Designing a minibinder against Cutibacterium acnes oligoribonuclease

The target is oligoribonuclease from Cutibacterium acnes: MLVWIDCEMTGLDLAHDGLIEVAALVTDGQLNVQGEGVDVIIKPEPQWLDHMNDFVRNMHTTSGLLAELDKGLTMAQAQDQVLDYIRTYVPQAGKAPLAGNTIGTDRSFLAKDMPKLESYVHYRNVDVSSIKELARRWYPRAFGHSPEKQGNHRALADIQESIEELMYWREVLMVPSPGPETTRCDEIAAKYQGFLTGAGRD

The starting design is an 83-residue minibinder: MRFYRDLLEDLESAMDEAEDIYEDAEREGREPAVRMADYYYSRLQDILEKVKSGKYDPEEARRKYREQERVYEGLIRLLERGE

In silico complex, binder last:
């Protein structure tokens, strides 16, 4: 199982910004969605709103999120609702990796504001943006044709777009499952054994 | 935040790639690629500064970034032709 999360914040400054929306969606290892997901809005600390820059404020105004903030949950209530959904499909703590785009940023904010949620998922990330970064460098044609994102969706819809992006990368960049035969895998592994360390002759 | 974060990361990553292409093309003496990579970097930098200063709203910033995709495609074609 993979736990997909998208966070909305007042900005990207971990010291002065905080979580205002958290959505989660669980998939299996083949990217089949489990249940309907969860999307919770959090009432911000006043100082987070004061720190928000004009670009971010415009974005949250346009998405409608800014108007919903005064009816947001407490951080603790929001965390518990997200965990209730995740536990339904991932009953053991520390088992499912955290997935998303640049998911390390989301994990940093979760570690600060929702430490119970952050510690419930495995410390390993599945970061779609890491694959995107390599696609830009190694596969510029495939990169240029990736699925268009709407960019005006809220956190749960953004998760669905991240999953769709990973489906695209899997099909366009990766060999079909189950991949090459053992002997071919062994040949490729031998090519790179000691390639940079110098443990063997090239 | 995904949109804002993705936009900033896309701009910064594209600038890093443009810089790498510039350096490789310069070492190989491929002047058309050098100039195109420099132009691409400069366009991305301008967009990044205007996003951070708030001069672009989210839709305008997305549109300006999409315009740079055509510049990038031109750069890739130069590299594929060995220019």
């Amino acid at each position: 199982m993979l736990v997909w999360i998208d966070c909305e914040m007042t900005g990207l400054d971990l010291a002065h910004d905080g979580l205002i929306e958290v959505a989660a969606l669980v998939t299996d290892g083949q990217l089949n969605v489990q249940g309907e997901g969860v999307d919770v809005i959090i009432k911000p600390e006043p100082q987070w709103l004061d720190h928000m820059n004009d670009f971010v404020r415009n974005m949250h105004t346009t998405s409608g999120l800014l108007a919903e903030l005064d009816k947001g949950l407490t951080m603790a209530q929001a965390q518990d609702q997200v965990l209730d959904y995740i536990r339904t499909y991932v009953p053991q703590a520390g088992k499912a990796p955290l997935a998303g785009n640049t998911i390390g940023t989301d994990r940093s904010f979760l570690a600060k504001d929702m430490p119970k949620l952050e510690s419930y998922v495995h410390y390993r990330n599945v970061d779609v943006s890491s694959i995107k970064e390599l696609a830009r460098r190694w596969y510029p044609r495939a990169f240029g044709h990736s699925p268009e994102k709407q960019g005006n969706h809220r956190a749960l819809a953004d998760i669905q777009e991240s999953i769709e992006e990973l489906m695209y990368w899997r099909e366009v960049l990766m060999v079909p499952s189950p991949g090459p035969e053992t002997t071919r895998c062994d040949e490729i592994a031998a090519k790179y054994q000691g390639f940079l360390t110098g443990a063997g002759r090239d | 935040m995904r949109f804002y974060r993705d936009l900033l990361e896309d701009l910064e990553s594209a600038m890093d790639e443009a810089e790498d292409i510039y350096e490789d093309a310069e070492r190989e003496g491929r002047e058309p690629a050098v100039r195109m990579a420099d132009y691409y970097y400069s366009r991305l930098q301008d967009i990044l500064e205007k996003v951070k200063s708030g001069k672009y709203d989210p839709e305008e910033a997305r549109r300006k970034y999409r315009e740079q995709e055509r510049v990038y495609e031109g750069l890739i074609r130069l590299l594929e032709r060995g220019e």

In the starting model, the binder's Met1 lies among target Glu8, Met9, Gly11, Leu12 and Val56. On the binder's first helix, Phe3 and Tyr4 cover target Phe55 and Met59, while Arg2 and Arg5 reach acidic target residues. That helix continues past target Lys132, Glu133 and Arg136, and the third helix runs from target Phe55 to Pro140.

Every structure and outcome here is a prediction, with no laboratory measurement behind it. Each step mutates the current lead, the best design so far, and is judged against it.

1. What happens with Met1→Ile + Phe3→Val, at the binder's N-terminus? Computed binding goes down. Met1 had filled the pocket around target Met9 and Leu12, and Phe3 had rested on target Phe55 and Met59. Shorter, branched side chains may fit these surfaces less well, but the mutant cannot be placed reliably on the target, so its contacts are unknown. The starting design remains the current lead.

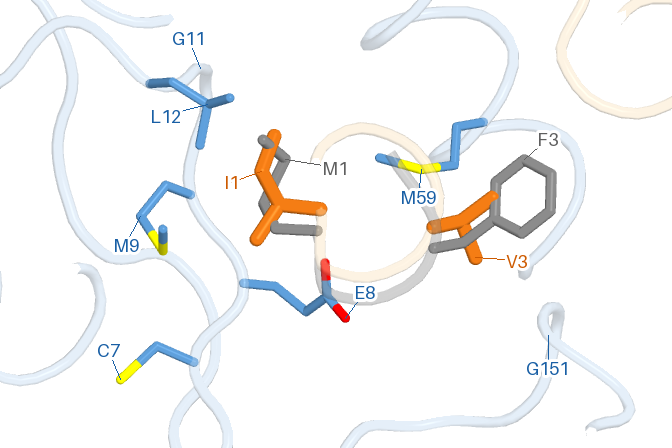
Met1→Ile + Phe3→Val near target Met9, Leu12 and Met59, with old side chains gray, new ones orange and target residues blue. Each close-up shows one of several predicted models, with close polar atoms joined by dashes; the text counts only contacts that most of the models share.

2. How does Arg2→His + Phe3→Gln + Glu9→Thr fare in the first helix? It is a poorer predicted binder and is set aside. Arg2 had formed salt bridges with target Glu161 and Glu165, Phe3 had covered a hydrophobic patch, and Glu9 had hydrogen-bonded to target Thr102. Losing any of these could matter, but the modelled placement is again too uncertain to show what replaces them.

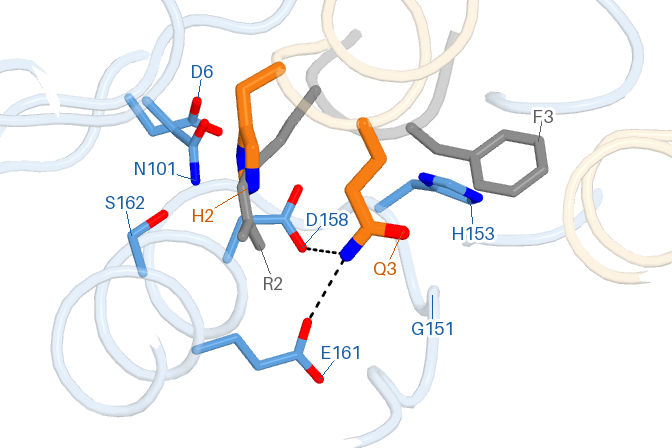
Arg2→His + Phe3→Gln, with target Asn101, His153, Asp158 and Glu161.

3. What do three conservative mutations, Arg5→Lys + Asp6→Glu + Val71→Ile, do together? They bring a predicted gain, and this design becomes the current lead. Lys5 gives up arginine's salt bridge to target Asp6, keeps the one to target Asp106, and adds a hydrogen bond to the backbone of target Thr102. The binder's own Asp6 had hardly reached the target, whereas Glu6, one carbon longer, hydrogen-bonds to target Asn101 and pairs with Lys132 and Lys149. Binder position 71, in the third helix, makes no lasting contact either way. This step alone cannot divide the credit.

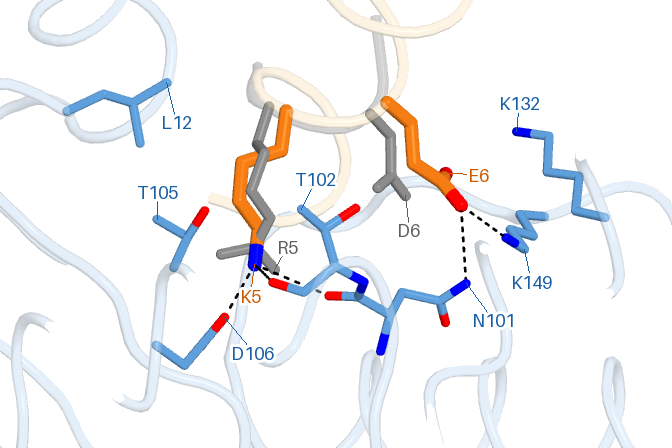
Arg5→Lys + Asp6→Glu, with target Asn101, Thr102, Asp106, Lys132 and Lys149.

4. What if Lys5→Arg is made by itself? The result is inferior by the score, so lysine stays. Arginine recovers the salt bridge to target Asp6 but loses its hold on target Thr102, and binder Glu6, Asp10 and Ser13 each lose a polar contact. Lysine therefore matters in its own right, perhaps because its compact charged tip fits against the target's backbone without disturbing the helix.

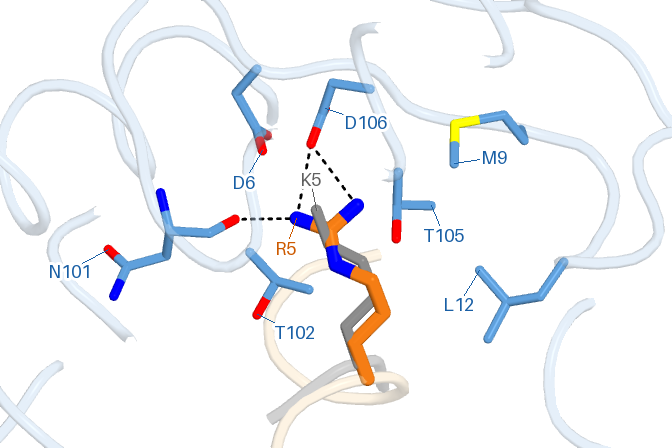
Lys5→Arg, with target Asp6, Asn101, Thr102 and Asp106.

5. Does the answer change with Lys5→Arg + Ser13→Ala? This pair gives a slight predicted loss and is not kept. Arg5 pairs with target Asp106 but again lacks the hydrogen bond to the Thr102 backbone. Ala13 cannot make serine's hydrogen bond to target Glu133 and only grazes Arg136. Since the loss is milder than with arginine alone, the serine hydroxyl seems dispensable in this setting.

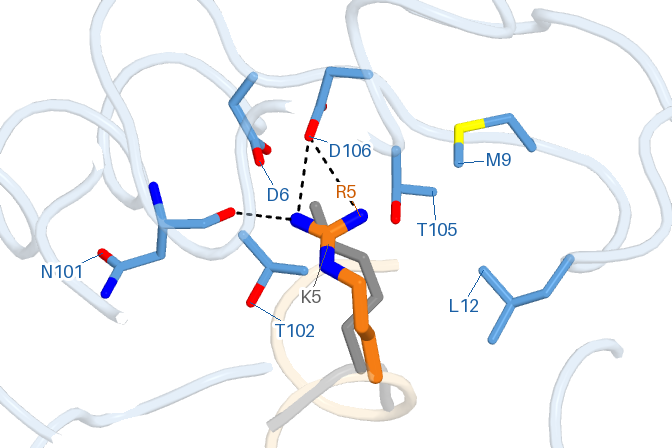
Lys5→Arg, with target Asn101, Thr102, Thr105 and Asp106.

6. Where does Lys5→Glu + Glu6→Asn + Asp10→Glu take the design? Computed binding goes down, and the current lead stands. Glu5 hydrogen-bonds to target Thr105 but forfeits the Asp106 salt bridge and the bonds to the target's backbone. Asn6 no longer pairs with target Lys132 and Lys149, and Glu10, although still acidic, loses aspartate's bridges to target Lys132 and Arg136. Broken charge pairing is the likely cause, though no single mutation can be blamed.

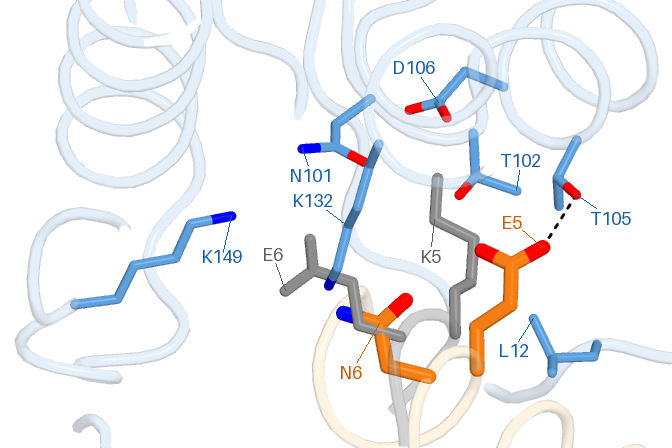
Lys5→Glu + Glu6→Asn, with target Thr105, Asp106, Lys132 and Lys149.

7. What follows from Ala14→Gly + Arg62→Gln, in the first and third helices? The design is a better predicted binder, and both mutations are carried forward. Gly14 brushes target Arg136, where alanine had no regular contact. Gln62 lightly meets target Lys149 and Gln150, where arginine had skimmed Gly151. Elsewhere, binder Tyr72 settles against target Phe143. These small shifts do not clearly explain the gain.

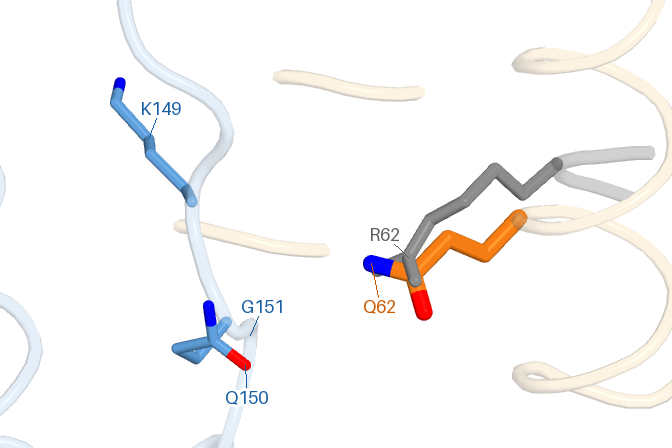
Arg62→Gln, with target Lys149, Gln150 and Gly151.

8. How does the first helix take a larger, aromatic side chain, Leu7→Tyr? The predicted loss is large, and leucine stays. Leu7 had leaned on target Phe55, while tyrosine finds no stable partner on the target. The salt bridges from binder Arg2 to target Asp158 and from binder Asp10 to target Arg136 also disappear, although Arg2 finds new hydrogen bonds. Such distant effects suggest that the ring does not fit and shifts the helix.

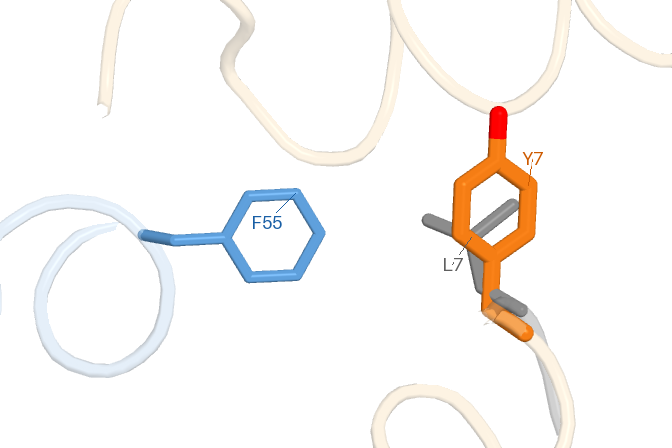
Leu7→Tyr, with target Phe55.

9. What about Ser13→Asp + Val51→Met? This design is inferior by the score and is dropped. Ser13 had hydrogen-bonded to target Glu133, and aspartate instead puts a negative charge beside that acid. Met51, in the second helix, touches target Phe55 as valine did. Binder Glu6 also loses its bridge to target Lys132. Repulsion at position 13 is a plausible cause, but the longer methionine may contribute.

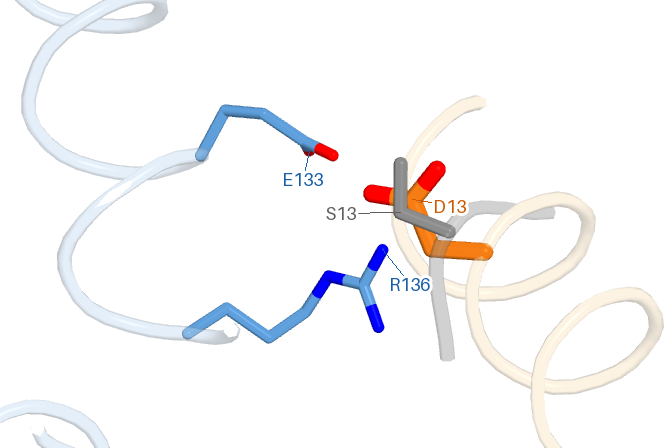
Ser13→Asp, with target Glu133 and Arg136.

10. Which way does Glu9→Tyr + Pro58→Ala + Glu59→Asn move the prediction? Computed binding goes down, so none is kept. Tyr9 leaves glutamate's partner, target Thr102, for Ser129, Lys132 and Glu133. In the third helix, Ala58 retains contact with target Met59 but loses proline's contacts with Phe55 and Asn58. Binder Asn59 makes only glancing contact, where glutamate had none that lasted. The new interactions apparently do not repay those given up.

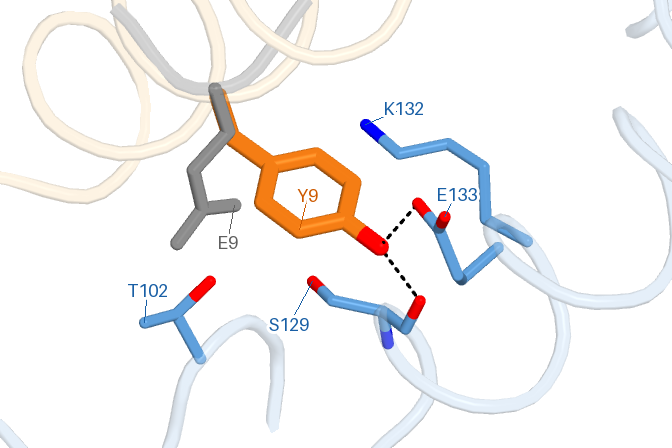
Glu9→Tyr, with target Thr102, Ser129, Lys132 and Glu133.

11. What happens when Glu69→Ile + Tyr72→Phe + Glu73→Met makes the third helix more hydrophobic? Computed binding goes up, giving a new current lead. Neither glutamate had engaged the target consistently. Now Ile69 lies against target Phe143 and Gly144, Met73 meets target Arg141 and Gly144, and Phe72 touches target Pro140 as well as Phe143. Nonpolar side chains probably cover this target helix more fully, though their separate contributions are untested.

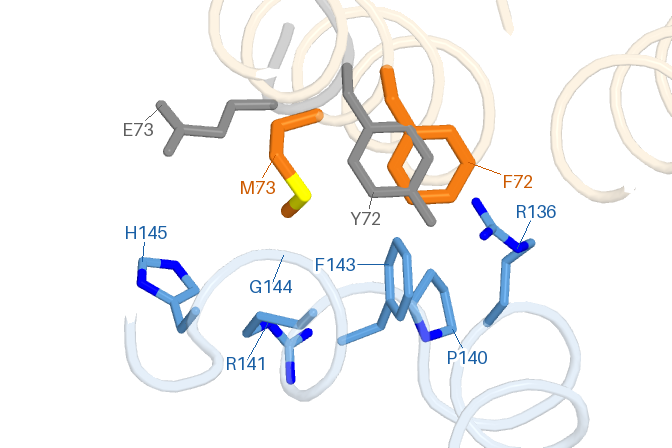
Tyr72→Phe + Glu73→Met, with target Pro140, Arg141, Phe143 and Gly144.

12. Does the neighbouring mutation Gln68→Ala make a difference? It is slightly superior by the score and is retained. Neither side chain has a persistent contact with the target. Elsewhere, binder Arg2 regains packing against target Glu161, while other contacts fade, including that of binder Leu7 with target Phe55. Alanine's preference for helices might help, but the contacts offer no clear explanation.

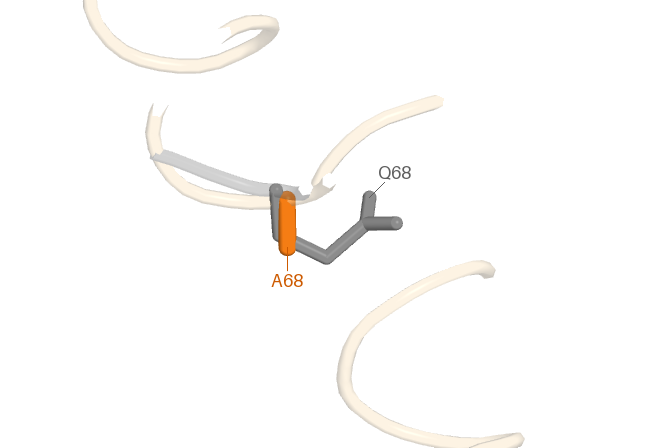
Gln68→Ala, with no target residue near enough to be drawn.

13. What does Met1→Lys do at the tip of the binder? It makes a far poorer predicted binder, and methionine stays. Lysine preserves the backbone hydrogen bonds to target Cys7 and Glu8, but it leaves target Met9 and Gly11 for Met59 and His60. The likely lesson is that this largely nonpolar pocket suits an uncharged side chain, even with acidic target residues nearby.

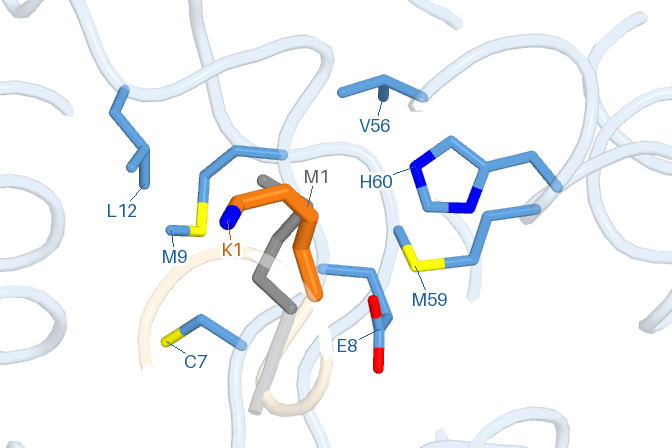
Met1→Lys, with target Cys7, Glu8, Met9, Met59 and His60.

14. How does Met1→Ile + Tyr4→Leu + Ala61→Trp compare? Computed binding falls sharply, leaving the current lead in place. Ile1 remains in the pocket but loses the backbone hydrogen bond to target Cys7. Leu4 still touches target Phe55 and Met59, yet lacks tyrosine's reach to Leu12 and Val56 and its hydrogen bond to Asn53. Trp61, in the third helix, adds bulk but still meets only target Phe55. Both designs containing Ile1 fare worse, although neither isolates it.

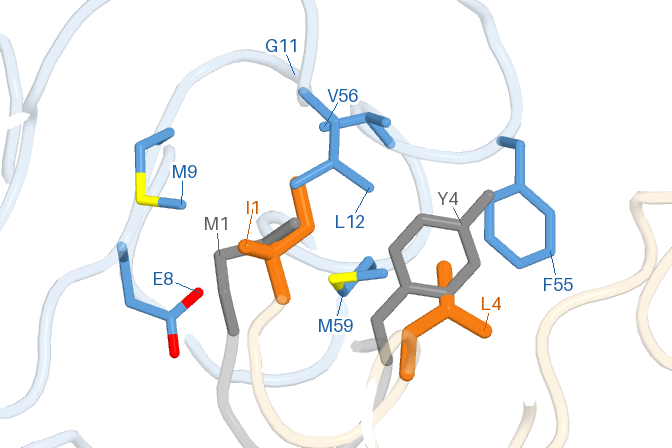
Met1→Ile + Tyr4→Leu, with target Leu12, Phe55, Val56 and Met59.

15. What comes of Glu17→Leu + Glu19→Arg, farther along the first helix? There is a slight predicted gain, and both are kept. Leu17 rests against target Arg136 as glutamate did, and position 19 has no regular target contact before or after. Binder Asp16 loses a salt bridge to target Arg137, so the contacts leave the improvement unexplained.

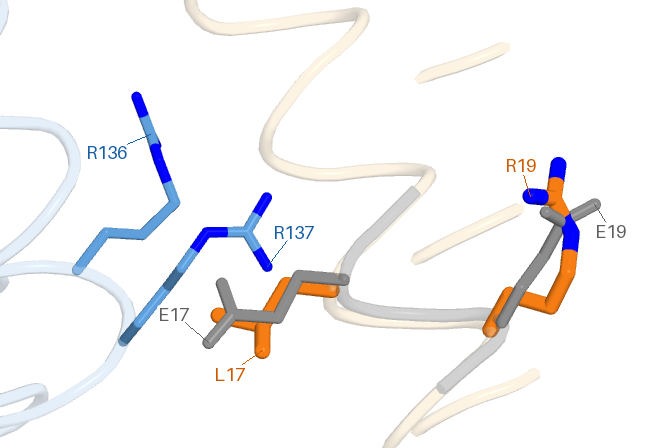
Glu17→Leu + Glu19→Arg, with target Arg136 and Arg137.

The best design combines steps 3, 7, 11, 12 and 15, and is a far better predicted binder than the start, with a confidently modelled interface: MRFYKELLEDLESGMDLARDIYEDAEREGREPAVRMADYYYSRLQDILEKVKSGKYDPEEAQRKYREAIRIFMGLIRLLERGE

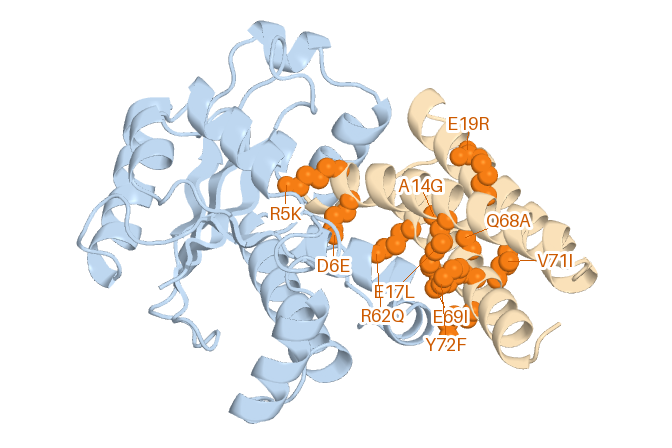
The final complex, with the target pale blue, the binder pale orange and side chains that differ from the start as orange spheres.

What, then, does this target want from a binder? The predictions favor methionine at position 1, in the pocket by target Met9 and Leu12, with its backbone bonded to target Cys7 and Glu8. They favor keeping aromatic Phe3 and Tyr4 over target Phe55 and Met59, bordered by the binder's compact Val51, Pro58 and Ala61, although these were changed only in combinations.

Along the first helix, they favor matched charges: Arg2 with target Asp158 and Glu161, Lys5 with target Asp106, Glu6 with target Lys132 and Lys149, and Asp10 with target Lys132 and Arg136. Binder Glu9 and Ser13 add hydrogen bonds. On the third helix, they favor nonpolar residues at 69, 72 and 73, as a group, facing target Pro140 through Gly144.

The mutations they most clearly disfavor are lysine at position 1, tyrosine at 7 and, less severely, arginine at 5. With less certainty, they also argue against placing an acid at 5 or 13, where the target already presents Asp106 and Glu133.